Side-chain chemistry of a minibinder against a bacterial YCII-related domain

A binding site that mixes nonpolar side chains, glycine-rich backbone and charged groups makes competing demands on its partner. The nonpolar atoms need shelter from water, the glycines offer no side chain to grip, and the charges must be either paired or left solvated. Such a site is found on the target here, a bacterial YCII-related domain-containing protein.

Target sequence: MPKYIYIYHGGSKPETEAEQQRVMAAWGAWMEDLGPKLADGGAPVGQSKTVTKDGVSDDGGANPISGYSMVEATDHDEAAKMAAGCPILDDGGTVEIAEILPM

Starting minibinder, 88 residues: SLRKMLEKFIRQLRKLLKDPDISDRNRRFAKRTIRAAKRQLKEMEEAGEENSAVMDRAWLIFMAGLFAVIGIAIAIREAKKAKKAANQ

A model of the two together, with the target as the first chain:
């Protein structure tokens, strides 16, 4: 089955304990809904660096990544439908979806 | 508190490590996540919880723990289902 990377961008840090609990429950529920299709639970990431031939910047540009997961889906459209439930969408973030090509 | 949540994830990951159906990859992942959480708890103790940079990092490690616990638990459950299906 084809594998897709979900690259998370943006999102906001919950400021209260109540919001922290809501975020935890939402991510848990969504990942449980993915179930066996969740190929790699992934992780949040810290601040980016960008390396070019001219040097190193201490940022990820205009739209830095905030985390990733990997899923299996029959096609790109299914992977997108699966991502529609992602909690980051309620927190000002997005999910970028690309197929991980078989090597 | 965030410290209590990190301690909870360490206990949950240790429990998952005892399951015979955990994969070698997920065993290593759980151990790495436990080490990161322990290191973060020590930094919180040494720098104090009023240090915003330390607490921002603690929140990231908390989310990493959440992803690890849920992801590994799902993988173990799917491995157990596959074993049951193979035995039928």

All structures and binding outcomes described here are computed predictions, and none comes from an experiment.

In the starting model, the binder's third helix lies across a target helix bearing M24, W27 and M31 and the loop running through G42, A43 and P44. Binder R25, D56 and R77 form salt bridges with target D40, K13 and E32, respectively. Each round edits the running best, initially this design, and is compared with it. Only the edits of a superior variant are carried forward.

1. The edit F to A at position 67, in the third helix, is far inferior by the score. Binder F67 lies against target Y8, W27, M31, G42, A43 and P44, where strand, helix and loop meet. With alanine, the binder cannot be placed on the target with confidence. A methyl group probably leaves too much of this space empty, and the starting design remains the running best.

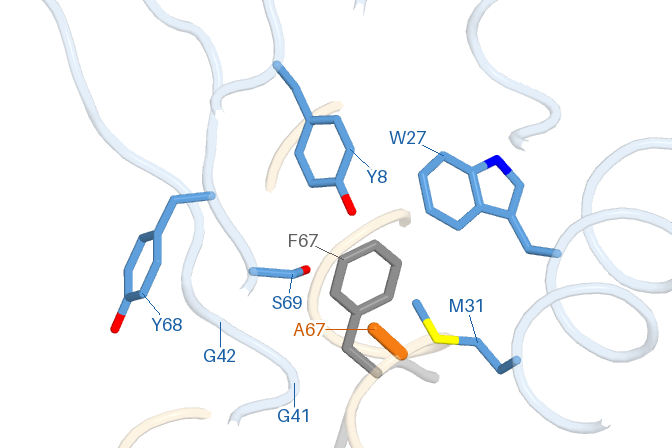
F to A at position 67, with the old side chain in gray, the new one in orange, and target residues including Y8, W27 and M31 in blue. Dashes in these pictures mark polar contacts in a single prediction; a bond that most other predictions lack is treated as absent in the text.

2. Two edits, F to K at position 29 and F to M at position 67, are together far superior by the score. On the second helix, F29 only grazes target G42, whereas K29 forms a salt bridge with target D40 and a hydrogen bond to the G42 backbone. Binder M67 rests on target G42 and A43, a smaller footprint than that of the ring. A flexible nonpolar chain may fit this loop more easily, and lysine may suit its polar edge, but the contributions cannot be separated. Both edits are carried forward.

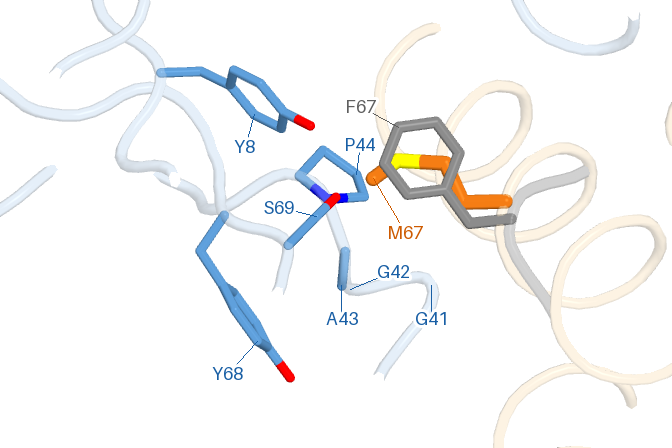
F to M at position 67, shown with target Y8, the G41 to P44 loop, Y68 and S69.

3. Combining L to A at position 60 with R to Y at position 77 gives a variant far inferior by the score. Binder L60 brushes target P44, V45 and G46, while alanine keeps only a faint contact with P44. Further along the third helix, Y77 finds no lasting partner in place of the salt bridge to target E32, and binder I74 also loses E32. Either edit could be responsible, and neither is kept.

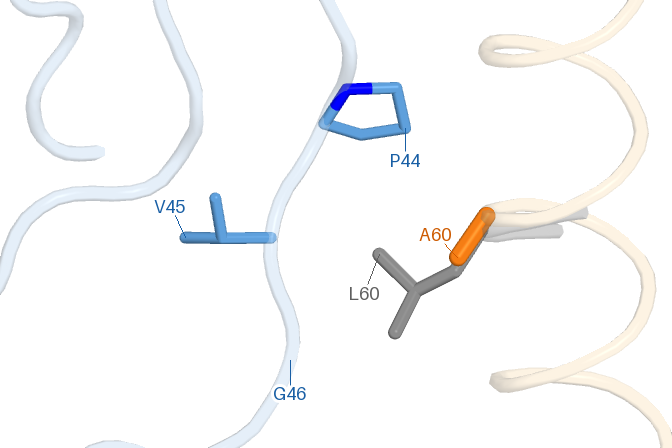
L to A at position 60, beside target P44, V45 and G46.

4. With I to T at position 74, the design is far inferior by the score. This third-helix isoleucine covers target M31, E32 and G35, where the target helix gives way to a loop, and threonine reaches only G35. The smaller, more polar side chain probably shelters this patch less well, so isoleucine stays.

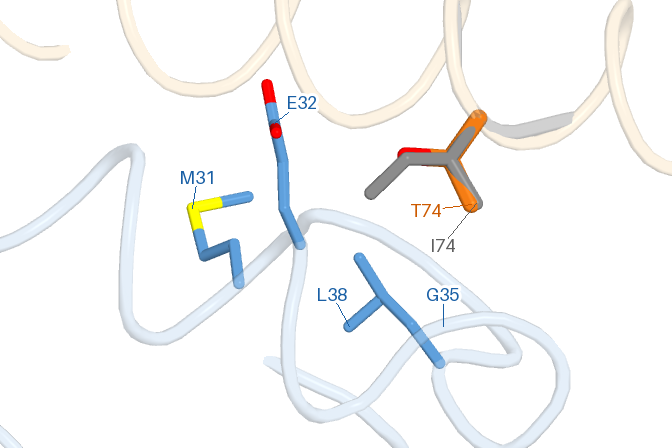
I to T at position 74, with target M31, E32, G35 and L38.

5. The edit I to V at position 70 is superior by the score. From the third helix, both side chains sit against target G28 and M31, so the contacts do not explain the gain. One possibility is that valine, shorter by one carbon, lets the helices settle together more comfortably at the glycine. V70 enters the running best.

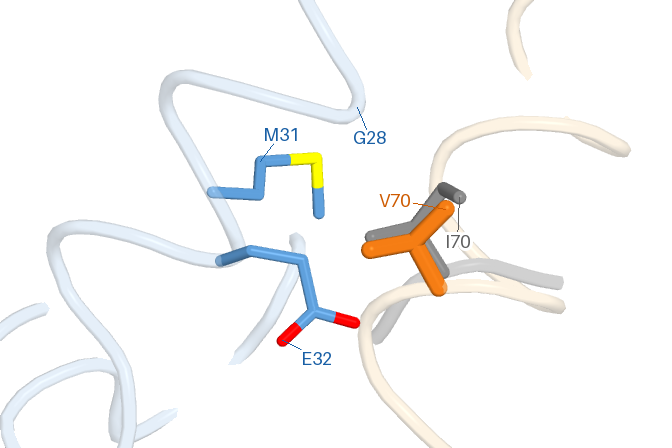
I to V at position 70, facing target G28, M31 and E32.

6. Changing D to E at position 56, early in the third helix, leaves the design about level by the score. Aspartate forms a salt bridge with target K13, which the longer glutamate only skims. The pair may be worth little because water competes for both charges. D56 is retained.

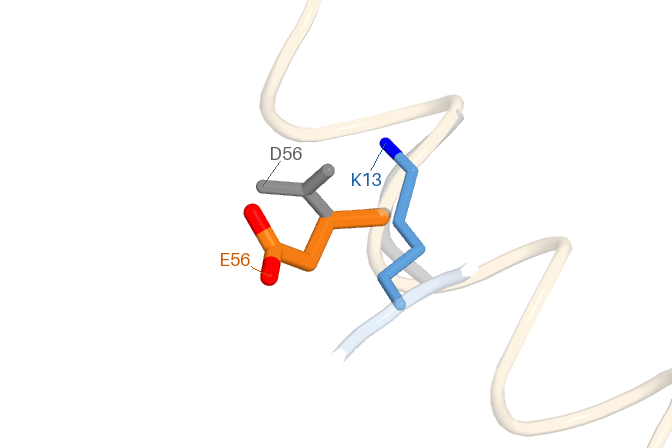
D to E at position 56, next to target K13.

7. The edit K to E at position 29 is roughly neutral by the score. The salt bridge to target D40 and the hydrogen bond to target G42 disappear, and the new carboxylate lies near the like charge of D40. Tolerance of this reversal suggests that the gain in round 2 owes more to M67, or to the removal of F29, than to the bonds made by lysine. The running best keeps K29.

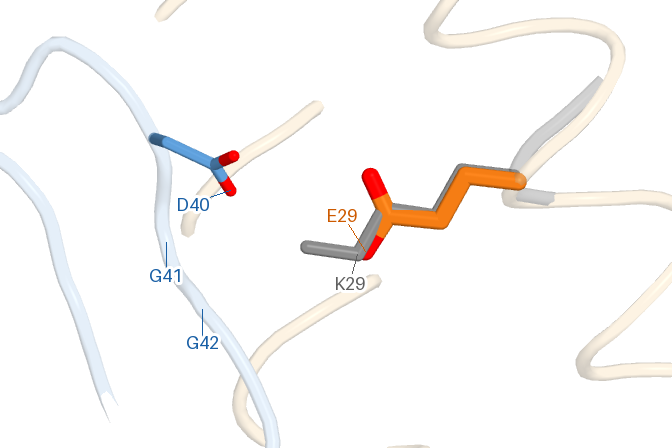
K to E at position 29, near target D40, G41 and G42.

8. The pair L to W at position 60 and I to H at position 74 is far inferior by the score. W60 leans on target P44, which leucine only brushes, while H74 keeps target M31 but loses E32 and G35. Binder D56 also loses its salt bridge to target K13, and binder E78 its contact with target P36. Losses at both ends suggest that the third helix is displaced, though by which ring is unclear. Both edits are dropped.

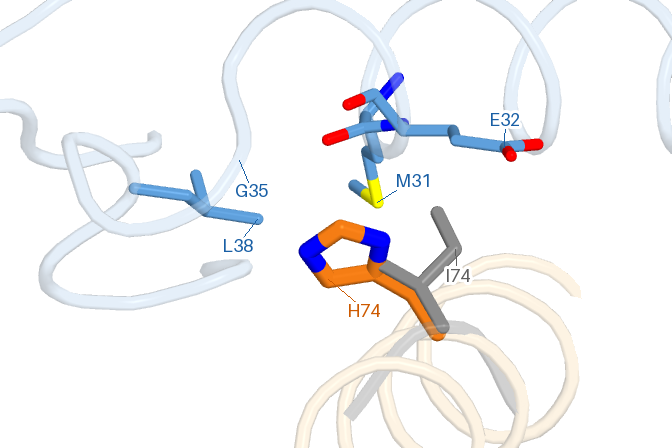
I to H at position 74, with the old binder laid onto the new pose beside target M31, E32, G35 and L38.

9. A variant with I to W at position 74 is far inferior by the score. No reliable bound arrangement emerges, so the new contacts are unknown. The indole is presumably too bulky for the space that isoleucine occupies against target M31, E32 and G35. Taken with the threonine result, this points to a narrow preference in size and shape, and I74 stays.

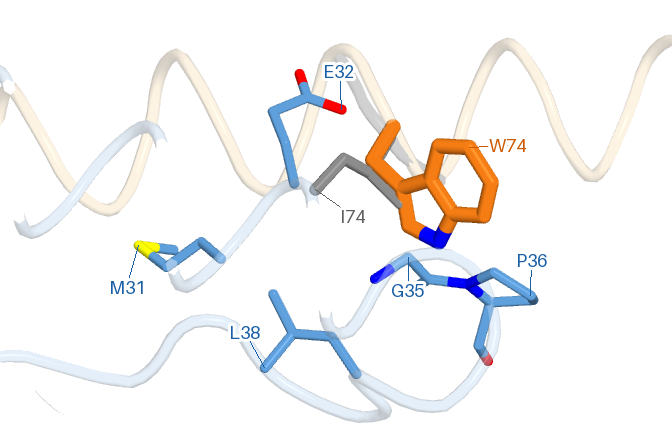
I to W at position 74, with the variant laid onto the earlier design's pose near target M31, E32, G35, P36 and L38.

10. The edit L to Y at position 2, in the first helix, makes little difference by the score. Leucine scarcely reaches target Q20, whereas tyrosine lies against it and forms a hydrogen bond. That bond may merely replace one that the glutamine would make with water. L2 remains.

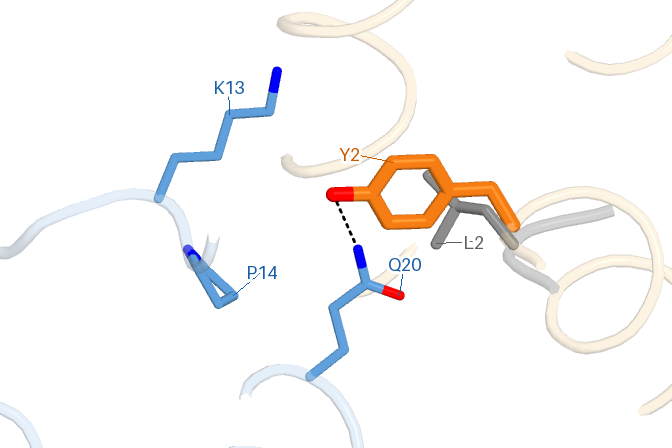
L to Y at position 2, with target K13, P14 and Q20.

11. Together, R to Y at position 25 and M to N at position 67 are inferior by the score. On the second helix, Y25 touches and hydrogen-bonds to target D40 in place of the salt bridge. N67 contacts target G41 and bonds to its backbone, giving up the methionine's contacts with target M31, G42 and A43. A cost from lost nonpolar packing would agree with round 1, although the lost charge pair may contribute. Neither edit is adopted.

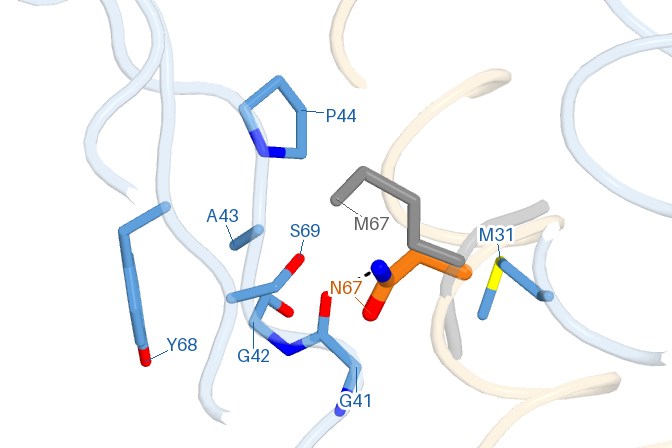
M to N at position 67, among target M31, G41 to P44, Y68 and S69.

12. The edit F to A at position 62, in the third helix, is superior by the score. Phenylalanine rests on target M24, which alanine hardly reaches, but other residues adjust. Binder W59 trades target K13 for M24, binder D56 now packs against K13, and binder L2 meets target Q20, while binder I74 loses target M31. Removing the ring plausibly lets the tryptophan lie better along the target helix. A62 is carried forward.

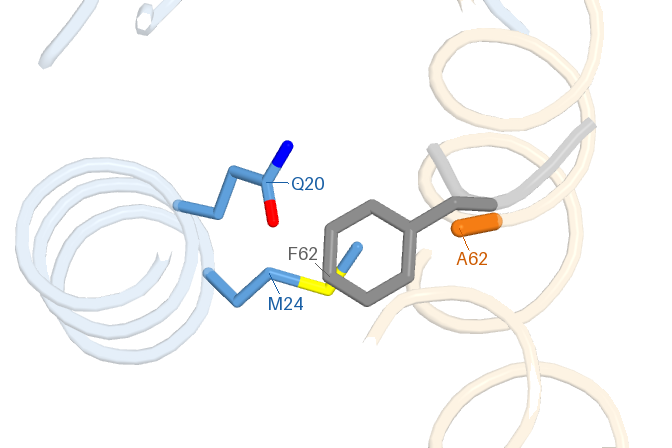
F to A at position 62, beside target Q20 and M24.

13. With F to Y at position 9, the design is on a par with the running best by the score. Either ring reaches from the first helix to target M24, and the added hydroxyl gains no target partner. F9 is kept.

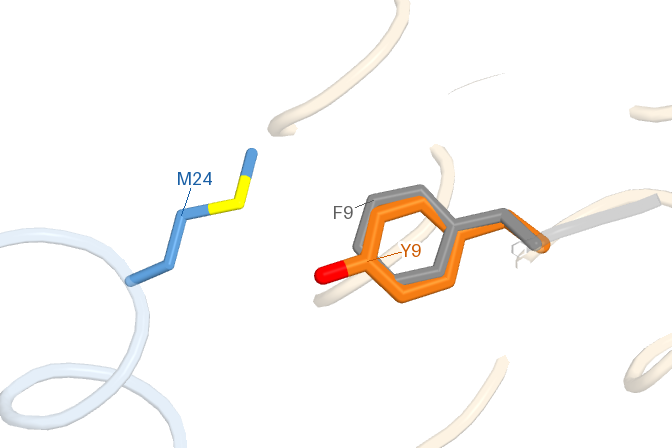
F to Y at position 9, next to target M24.

14. Changing E to W at position 78 yields a comparable design by the score. Both side chains, late in the third helix, lie against target P36. Since such different residues serve about equally, this peripheral contact seems to have little chemical preference. E78 stays.

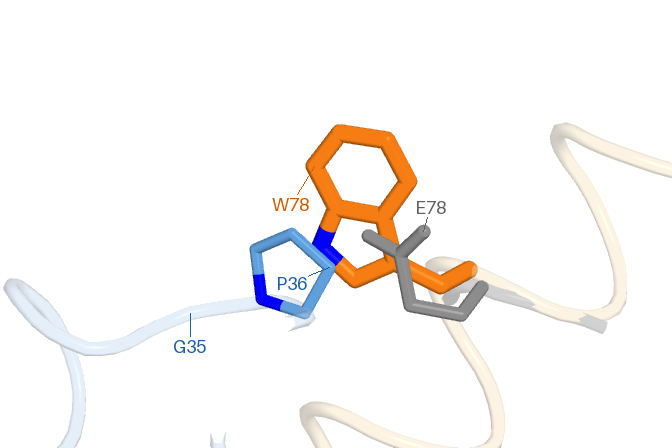
E to W at position 78, with target G35 and P36.

15. The edits E to K at position 7 and E to R at position 43 leave the design essentially unchanged by the score. These binder positions, in the first and second helices, have no persistent contact with the target before or after, which probably explains why reversing both charges matters so little. Neither is carried forward.

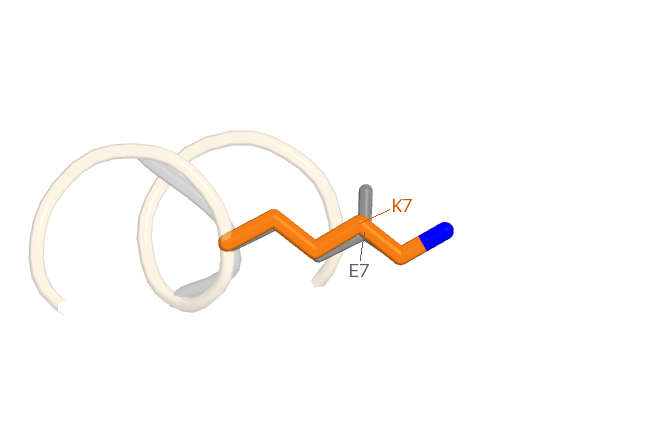
E to K at position 7, with no target residue close enough to be drawn.

16. A variant with S to N at position 1 and R to I at position 77 is about equal by the score. The binder's first residue hydrogen-bonds to target E17 through its own backbone, with either side chain. I77 gives up the salt bridge to target E32, and binder V70 and I74 also leave E32, while binder L66 gains target W27 and G28. The bridge appears dispensable or compensated, which shifts suspicion in round 3 toward A60 or tyrosine itself. The running best is unchanged.

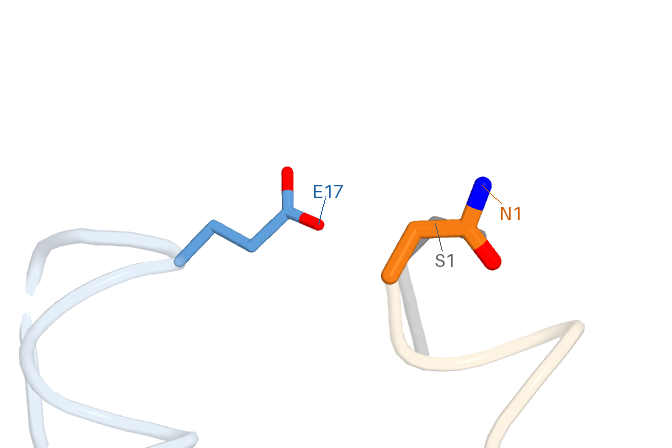
S to N at position 1, beside target E17.

17. The combination of M to I at position 63 and I to R at position 74 is inferior by the score. In the middle of the third helix, I63 keeps target M24 and P44 but loses W27, while R74 keeps target G35 and loses E32, forming no salt bridge with it. Binder L66 and M67 pick up target W27, and L66 also gains G28, evidently without making up the difference. The other results at position 74 cast suspicion on arginine, but its effect is not isolated. Both edits are set aside.

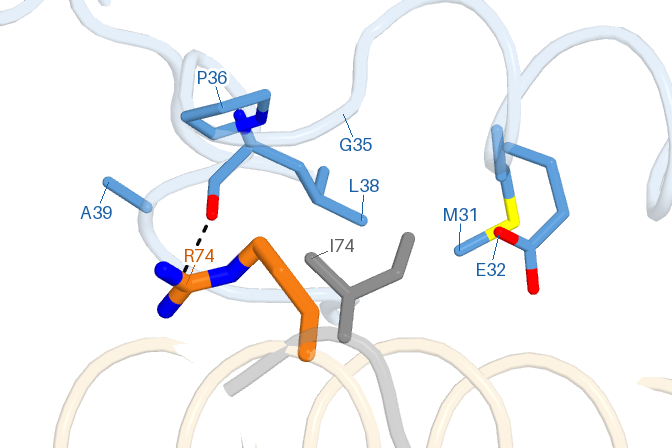
I to R at position 74, with target residues including M31, E32, G35 and L38.

18. The edit S to P at position 52 is close to neutral by the score. Neither residue makes a lasting contact with the target. Proline usually disrupts a helix but is often tolerated in the first turn, which may apply here at the start of the third helix. S52 remains.

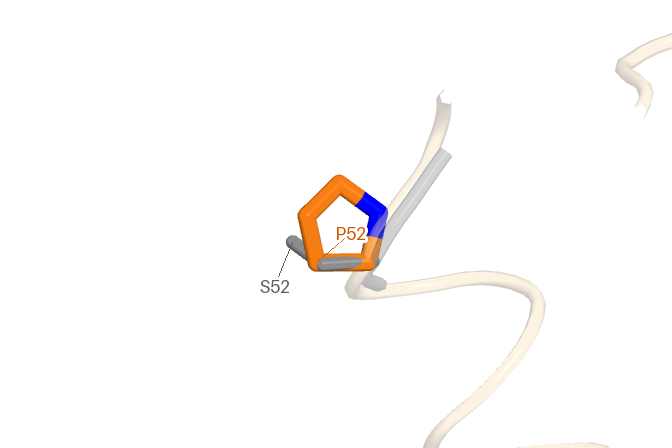
S to P at position 52, where no target residue lies near enough to be shown.

19. Pairing R to Q at position 77 with E to L at position 78 brings no clear change by the score. Q77 loses the salt bridge to target E32, and L78 touches target P36 as glutamate does. Binder V70 and I74 again leave E32, while binder L66 gains target W27 and G28, and I74 gains target L38. As in round 16, new nonpolar contacts may offset the lost charge pair. Neither edit is kept.

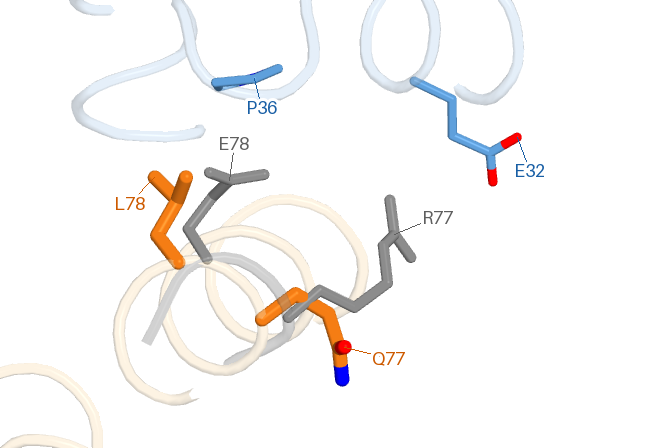
R to Q at position 77 and E to L at position 78, with target E32 and P36.

The best design overall is that of round 12, which is far superior to the start by the score and has a confidently predicted interface. It carries F to K at position 29, F to A at position 62, F to M at position 67 and I to V at position 70.

Final sequence: SLRKMLEKFIRQLRKLLKDPDISDRNRRKAKRTIRAAKRQLKEMEEAGEENSAVMDRAWLIAMAGLMAVVGIAIAIREAKKAKKAANQ

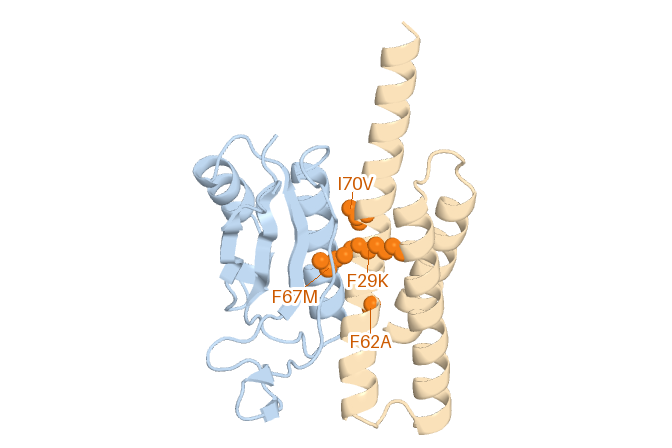
The whole final complex, with the target in pale blue, the binder in pale orange, and the side chains that differ from the start as orange spheres.

For this target, the predictions favor a helix with a nonpolar face of well-matched side chains. Binder W59 covers target P14, Q20, V23 and M24, and binder M63, A64 and L66 extend the surface over target M24, W27 and P44, although none of these four is edited alone. At binder position 67, facing target M31 and the glycine-rich loop, a sizeable nonpolar residue appears to be needed: methionine is in the best design, whereas alanine fares poorly, as does asparagine in a paired edit. Position 74 favors isoleucine over threonine and tryptophan, and possibly over histidine and arginine, which appear only alongside other edits. Less bulk is preferred at positions 62 and 70, where alanine and valine each improve predicted binding. Leucine is the cautious choice at position 60, since both paired edits that replace it are far inferior.

The periphery is more permissive. The modelled salt bridges from binder positions 29, 56 and 77 can each be lost with little change, and larger aromatic residues at positions 2, 9 and 78 bring no clear gain. The predictions therefore favor fitting the central nonpolar face over adding contacts at its edge, and avoiding polar or ill-sized side chains at positions 67 and 74.